Designing a minibinder against a FeoA-like domain

The binder covers a surface formed by strands, neighbouring helices and connecting loops on its target, a ferrous iron transporter FeoA-like domain-containing protein. Hydrophobic and charged side chains lie close together here. All structures and binding effects described below come from computer prediction, and none has been measured in a laboratory.

Target sequence: MKMSDLAVNQQARVLAFAGGDTSYCQQLMAMGMLPNTVFTVLRVAPLGDPIEIDIRGMTLCLRKREANCFIIEAC

Starting binder, 83 residues: GPPPIIITHFIAPDGSKFLPYRERDLSPEKTRILKDEVWDLFVSLAADPDLTAEEARRRGERAARRLRAKGVPVEFVLIELPQ

Predicted starting complex, target first:
């Protein structure tokens, strides 16, 4: 499933990166967006973009297009 | 001293991508100020269907200036990705 399918306060796990720019992926991975990492959705704007998450004790704010490059599963 | 906090902003030639911010070593109040400024910035970028990299950079730089004026030591970083 995609991150945009999640609701506020929903917890999920990163499964994989589905594609896109390698440099962007590397920066997100360096900040903790790694396979098997659990995150929680904190805020979702009314139009579904941006999405704010808590991951590994950090707050990341993601554009929907970038957030949906990750394959995730609900926990 | 604490490491600098970087607001990272990725812009593809065909649209805007924005890398989220790293936050740590701030008081709870300054953390809240930072999160709200970053959120407001990203909402404004998402609401603009004609957004250019130049305009996204200008908005990110203005947000960084407001944050520094409020005592939040950040730099805005824009990384454009190839198509």
């Amino acid at each position: 499933m995609k991150m945009s399918d999640l609701a506020v306060n929903q917890q999920a796990r990163v499964l994989a990166f589905a594609g896109g720019d390698t440099s962007y992926c590397q920066q997100l991975m360096a900040m903790g967006m790694l396979p098997n990492t659990v995150f929680t959705v904190l805020r979702v704007a009314p139009l579904g973009d941006p999405i704010e998450i808590d991951i590994r004790g950090m707050t990341l704010c993601l554009r929907k297009r970038e957030a949906n490059c990750f394959i995730i599963e609900a926990c | 001293g604490p490491p600098p906090i970087i607001i990272t902003h990725f812009i593809a030639p065909d649209g805007s991508k924005f890398l989220p911010y790293r936050e740590r070593d701030l008081s709870p109040e300054k953390t809240r100020i930072l999160k709200d400024e970053v959120w407001d910035l990203f909402v404004s970028l998402a609401a603009d269907p004609d957004l250019t990299a130049e305009e996204a950079r200008r908005r990110g730089e203005r947000a960084a200036r407001r944050l520094r004026a409020k005592g939040v030591p950040v730099e805005f970083v824009l990384i454009e990705l190839p198509q």

Each round mutates the best design so far, and mutation positions always refer to the binder.

1. What happens to binding when the binder carries L to N at position 81, a loop residue resting on target Y24? Prediction: Binding probably stays level. The asparagine only grazes target D21, and the binder shifts so that its I5 meets target E66, perhaps offsetting the lost contact. The mutation is not kept.

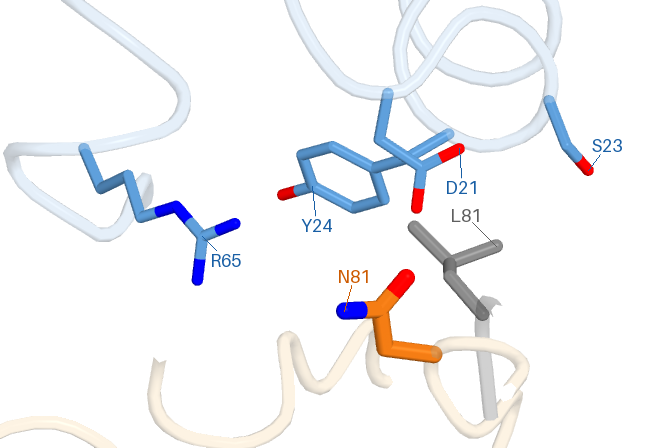
L to N at position 81 with target D21, S23, Y24 and R65, showing the old side chain in gray, the new in orange and target residues in blue. These views use one predicted model apiece and draw its polar contacts as dashes; the text goes by what most predictions agree on, which may be fewer bonds.

2. Does K to Y at position 35, with L to V at position 81, improve, impair or maintain binding? Binder K35, in the first helix, hydrogen-bonds to target T59 and, through its backbone, to target R43, while L81 touches target Y24. Prediction: The pair likely impairs binding. No reliable bound arrangement emerges. Losing the lysine's polar contact may matter, but neither mutation can be singled out.

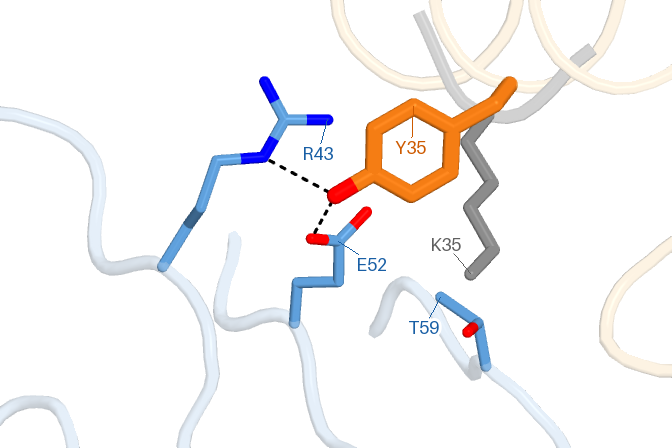
K to Y at position 35, with target R43, E52 and T59.

3. Is binding lost with V to F at position 72, a loop residue with no lasting target contact? Prediction: No, it is probably preserved. The phenylalanine also stays off the target, which may explain why its bulk matters little. The starting binder remains the best design so far.

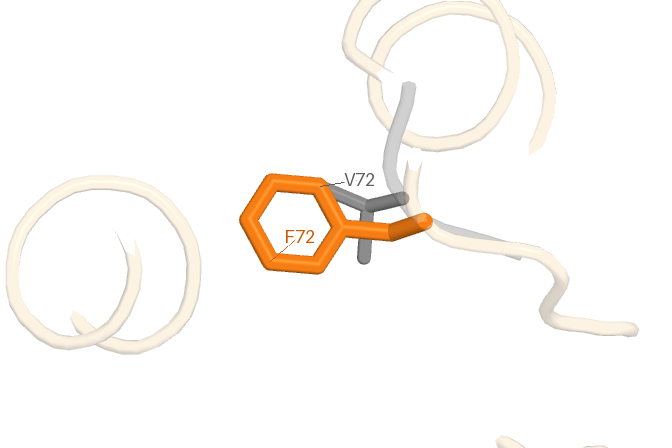
V to F at position 72, with no target residue near enough to draw.

4. What happens with L to N at position 19, where the binder's second strand leans on target M31? Prediction: Binding probably deteriorates sharply, and the binder cannot be placed with confidence. A polar amide is presumably a poor substitute for leucine against a greasy methionine.

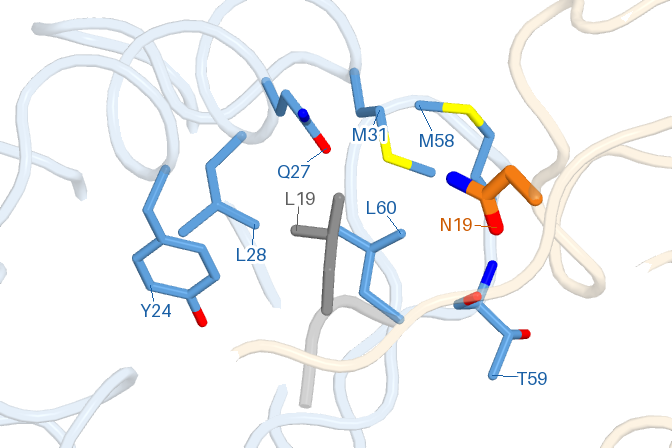
Overlay of L to N at position 19, with target Y24, L28, M31 and L60.

5. Does K to P at position 17, a second-strand residue with no consistent target contact, improve, impair or maintain binding? Prediction: It likely improves binding greatly. The binder repositions, with P17 lying against target R63 and hydrogen-bonding through its backbone to target Y24. Binder A12 and S16 also reach that tyrosine, and S16 bonds to target R63. Proline restricts backbone rotation, so it may hold the strand in a shape that suits this surface. The mutation is carried forward.

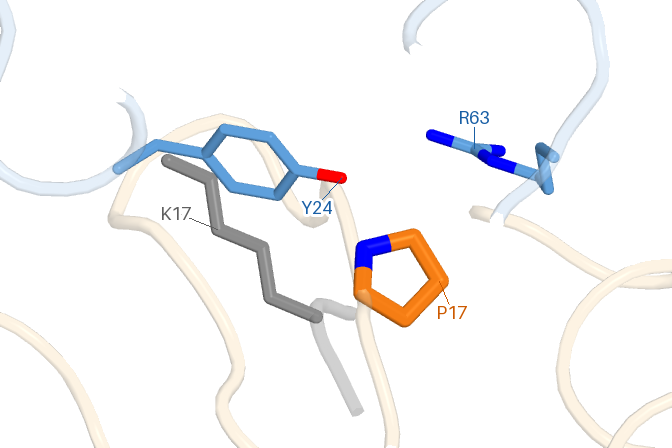
Overlay of K to P at position 17, with target Y24 and R63.

6. Is binding lost with R to F at position 22 and W to E at position 39? The binder's loop residue R22 hydrogen-bonds to the backbone of target R56 and G57, while its helical W39 covers target R43 to A45 and P50 to E52. Prediction: Yes, binding is expected to decline steeply, with no dependable placement. Phenylalanine's side chain cannot donate hydrogen bonds, and glutamate replaces a broad ring with a negative charge near target E52. Either could be responsible.

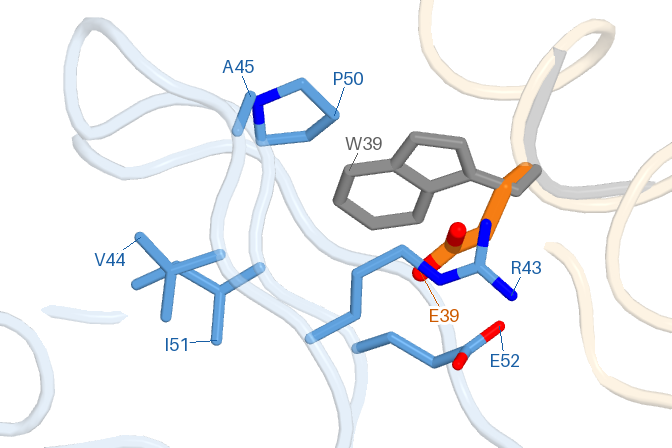
Overlay of W to E at position 39, with target R43, V44, A45, P50, I51 and E52.

7. What happens with F to I at position 18 and L to Y at position 19? Binder F18 sits among target Y24, Q27, L28, L60 and L62, and L19 now pairs backbone to backbone with target C61. Prediction: Binding probably deteriorates severely, and no convincing complex forms. Isoleucine may fill the largely hydrophobic pocket poorly, or the bulkier tyrosine may disturb the strand pairing.

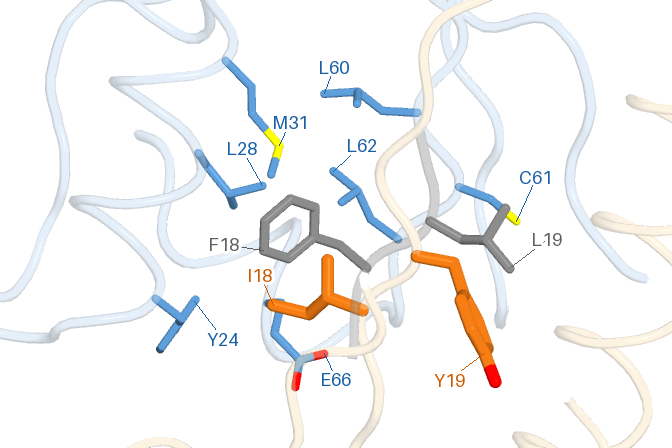
F to I at position 18 and L to Y at position 19, with target Y24, L28, L60, C61 and L62.

8. Does F to M at position 18, with R to V at position 22, improve, impair or maintain binding? The old residues occupy that pocket and grip the target loop at R56 and G57, respectively. Prediction: The pair likely impairs binding greatly, leaving the binder's position uncertain. Methionine lacks the flat ring and valine lacks arginine's reach and hydrogen-bond donors, so both may contribute.

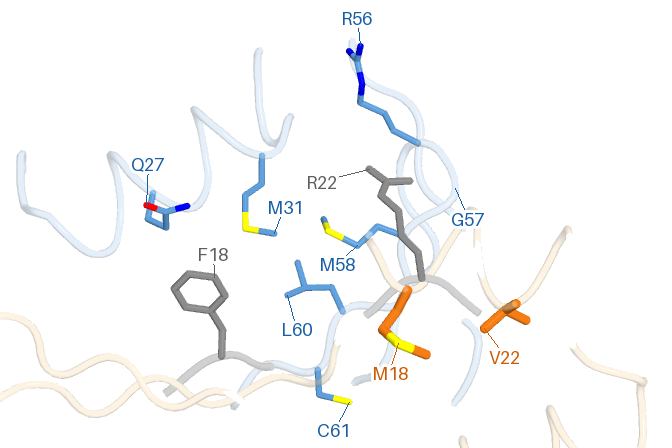
Overlay of F to M at position 18 and R to V at position 22, with target M31, R56, G57 and L60.

9. Is binding lost with F to Y at position 18 and L to V at position 81? Binder F18 fills the pocket, and L81 now lies against target S23, Y24 and Q27. Prediction: Yes, it probably falls a long way. The binder shifts, its Y18 makes no stable contact, and V81 meets target D21. Burying a hydroxyl among hydrophobic side chains may be costly, although the valine could share the blame.

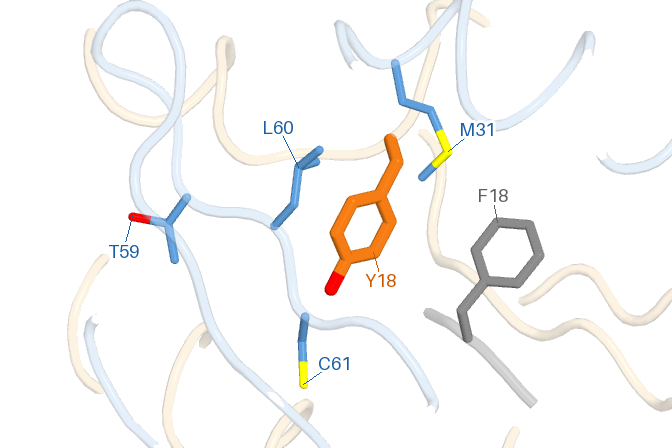
Overlay of F to Y at position 18, with target M31, T59, L60 and C61.

10. What happens with S to W at position 16 and A to Y at position 46? The strand's S16 touches target Y24 and hydrogen-bonds to target R63, R65 and E66, while the helix's A46 touches target R63. Prediction: Binding probably deteriorates sharply. Both rings find contacts, W16 with target R63 and E66, and Y46 with target D49, P50 and R63. Yet the serine's hydrogen bonds disappear, as does the bond from binder P17 to target Y24, suggesting that packing cannot replace them.

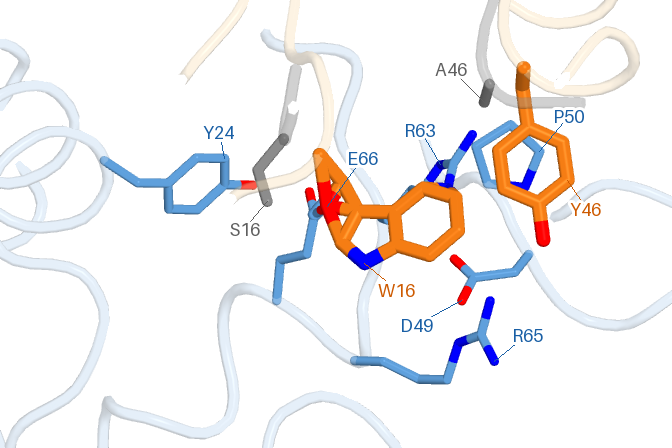
S to W at position 16 and A to Y at position 46, with target D49, P50, R63 and E66.

11. Does S to A at position 16 alone, beside target Y24, R63, R65 and E66, improve, impair or maintain binding? Prediction: It likely impairs binding greatly. The alanine loses steady contact, the binder shifts, and its A12 and P17 give up interactions with target Y24. Only a hydroxyl has been removed, which points to that group's hydrogen bonds as an anchor.

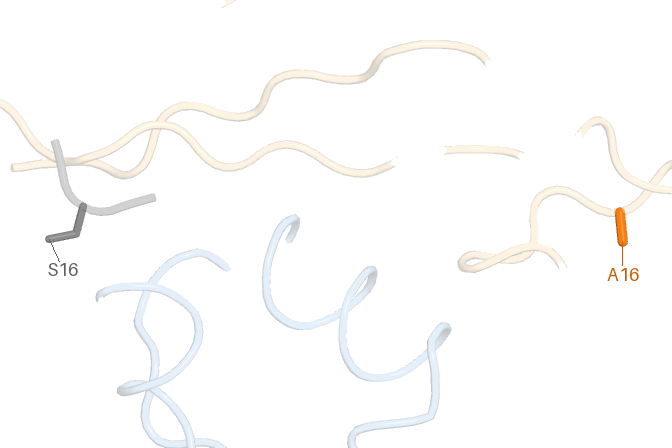
Overlay of S to A at position 16, with no target residue near enough to draw.

12. Is binding lost with G to E at position 15, a second-strand residue with no regular target contact? Prediction: Yes, a large decline is expected. The glutamate finds no steady partner either, but neighbouring S16 loses its hydrogen bonds to target R63 and E66. The effect seems indirect: glycine may permit a backbone shape that positions the serine.

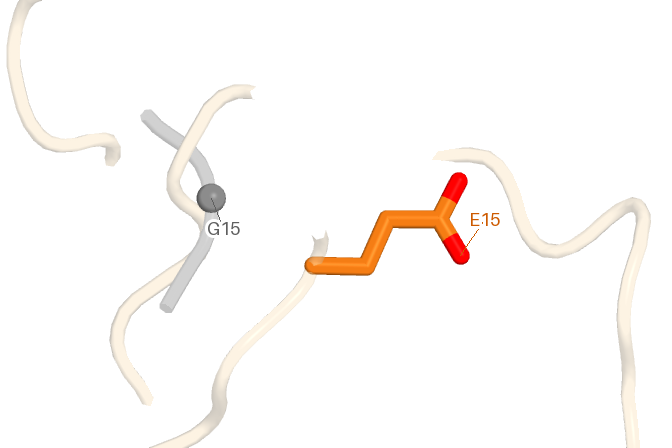
G to E at position 15, with no target residue near enough to draw.

13. What happens with S to G at position 16, replacing the serine that bonds to target R63, R65 and E66? Prediction: Binding probably deteriorates severely. Glycine only brushes those residues, and binder P17 loses its bond to target Y24. Larger and smaller replacements have both fared badly, so the hydroxyl appears to matter more than size.

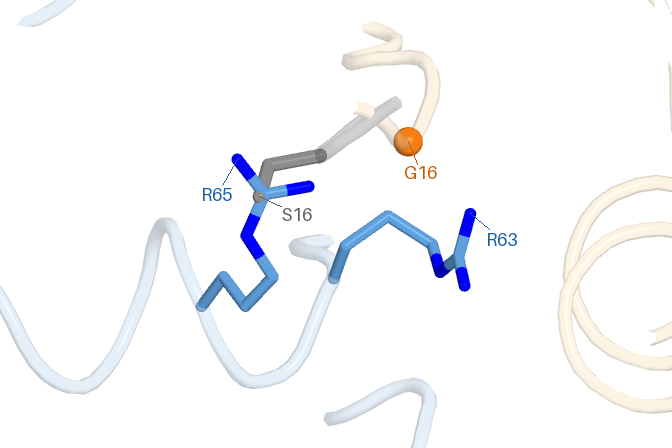
Overlay of S to G at position 16, with target R63 and R65.

14. Does F to Y at position 10, with P to T at position 20, improve, impair or maintain binding? Binder F10, in the first strand, touches target Q27 and M31, and P20, in the second, touches target M31, M58 and L60. Prediction: The pair likely improves binding. Both new residues keep the same partners, so the contacts do not explain the gain. Threonine generally suits a strand better than proline, but its contribution is not isolated. Both mutations join P17 in the best design so far.

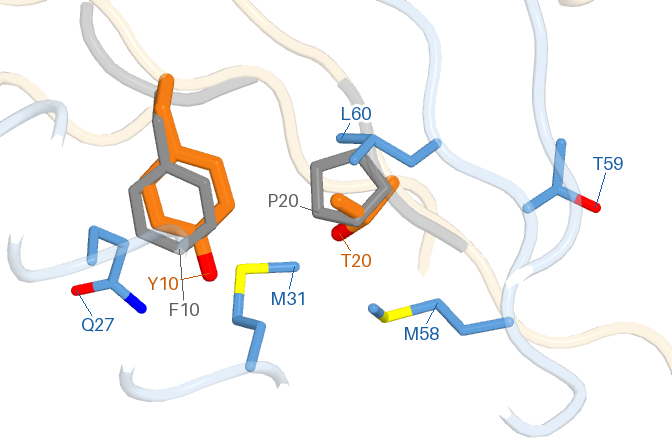
F to Y at position 10 and P to T at position 20, with target Q27, M31, M58 and L60.

15. Is binding lost with R to K at position 22 and F to S at position 42? Binder R22 bonds to the target backbone at R56 and G57, and the helical F42 covers target P50, C61 and L62. Prediction: Yes, binding probably declines. K22 retains only a contact with target M58, and S42 only one with target C61. New polar contacts elsewhere, including a salt bridge from binder D14 to target R65, apparently fail to compensate.

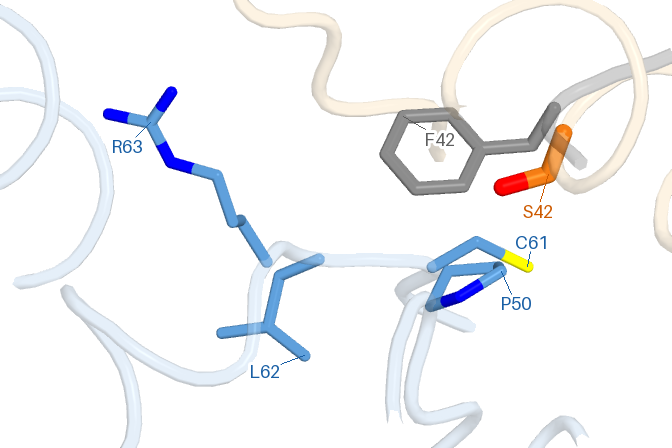
F to S at position 42, with target P50, C61, L62 and R63.

16. What happens with Y to V at position 21 and D to W at position 36? The strand's Y21 pairs backbone to backbone with target T59, and the helix's D36 forms a salt bridge with target R43. Prediction: Binding probably stays level. Valine preserves the backbone bond, and tryptophan lies against target R43, perhaps making up for the salt bridge. Neither mutation is kept.

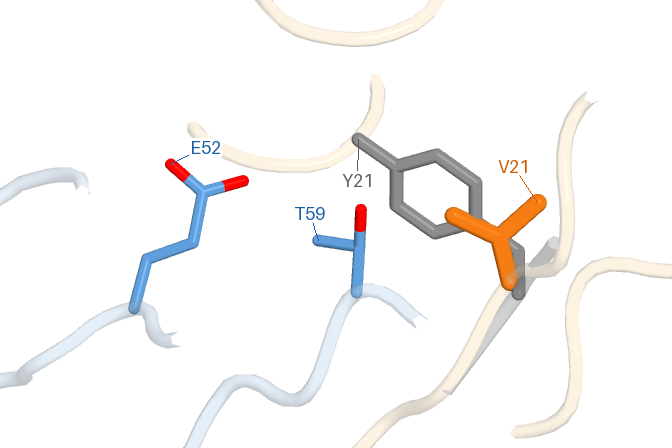
Y to V at position 21, with target E52 and T59.

17. Does F to W at position 18, with F to L at position 42, improve, impair or maintain binding? Binder F18 fills the pocket, which includes target M31, and F42 covers target P50, C61 and L62. Prediction: The pair likely impairs binding greatly. Both replacements keep their partners, but binder S16 loses packing against target Y24 and E66, and P17 loses its hydrogen bond. The larger tryptophan may displace its strand neighbours, though the leucine cannot be ruled out.

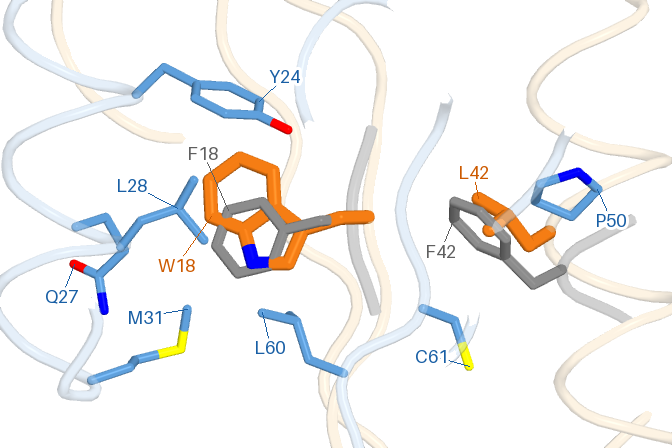
F to W at position 18 and F to L at position 42, with target Y24, M31, P50, L60 and C61.

18. Is binding lost with P to F at position 17 and F to P at position 18? This swaps the proline that contacts target Y24 and R63 with the ring in the pocket. Prediction: Yes, binding probably declines steeply. F17 touches target R63 and bonds through its backbone to target E66, but P18 reaches only target Y24. The largely vacated pocket is a plausible cause, as is the moved backbone constraint.

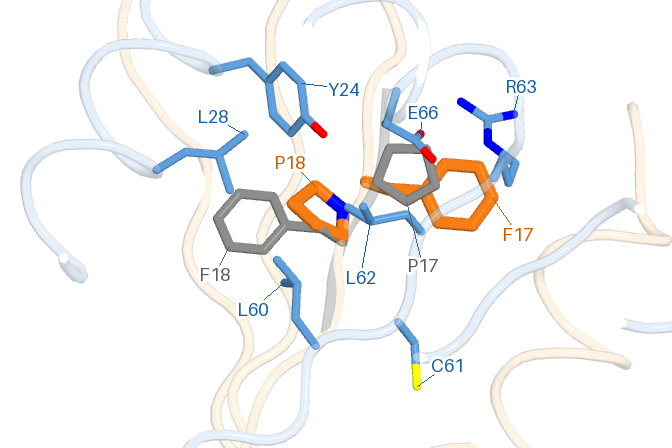
P to F at position 17 and F to P at position 18, with target Y24, L28, R63 and E66.

The best design overall comes from round 14 and carries F to Y at position 10, K to P at position 17 and P to T at position 20. It is predicted to bind far better than the start, with a confidently modelled interface.

Final sequence: GPPPIIITHYIAPDGSPFLTYRERDLSPEKTRILKDEVWDLFVSLAADPDLTAEEARRRGERAARRLRAKGVPVEFVLIELPQ

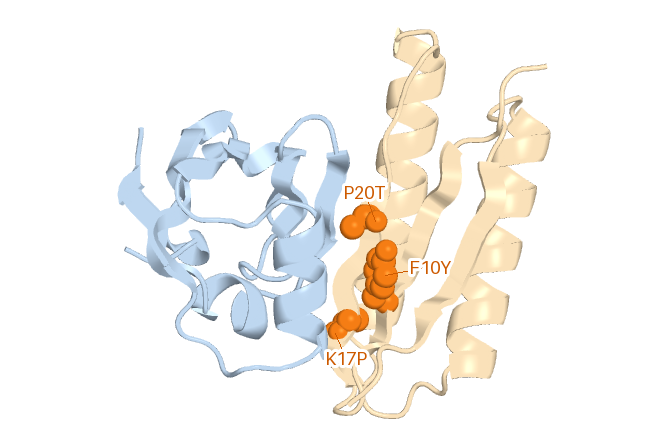
The final complex, with the target in pale blue, the binder in pale orange and side chains that differ from the start as orange spheres.

Against this target, the predictions favor a binder strand whose backbone at positions 19 and 21 pairs with target C61 and T59. The clearest preferences, each supported by a single mutation, are flexible glycine at 15, hydrogen-bonding serine at 16 and rigid proline at 17. Tyrosine at 10 and threonine at 20 are favored together beside target M31.

Evidence from paired mutations also favors phenylalanine at 18 in the hydrophobic pocket, arginine at 22 against the target's loop backbone, and broad aromatic side chains at 39 and 42 around target P50. Binder positions 21, 36 and 72 appear more tolerant. The predictions argue against removing the hydroxyl at 16, reshaping the ring at 18 or, at least in the starting arrangement, putting polar asparagine at 19.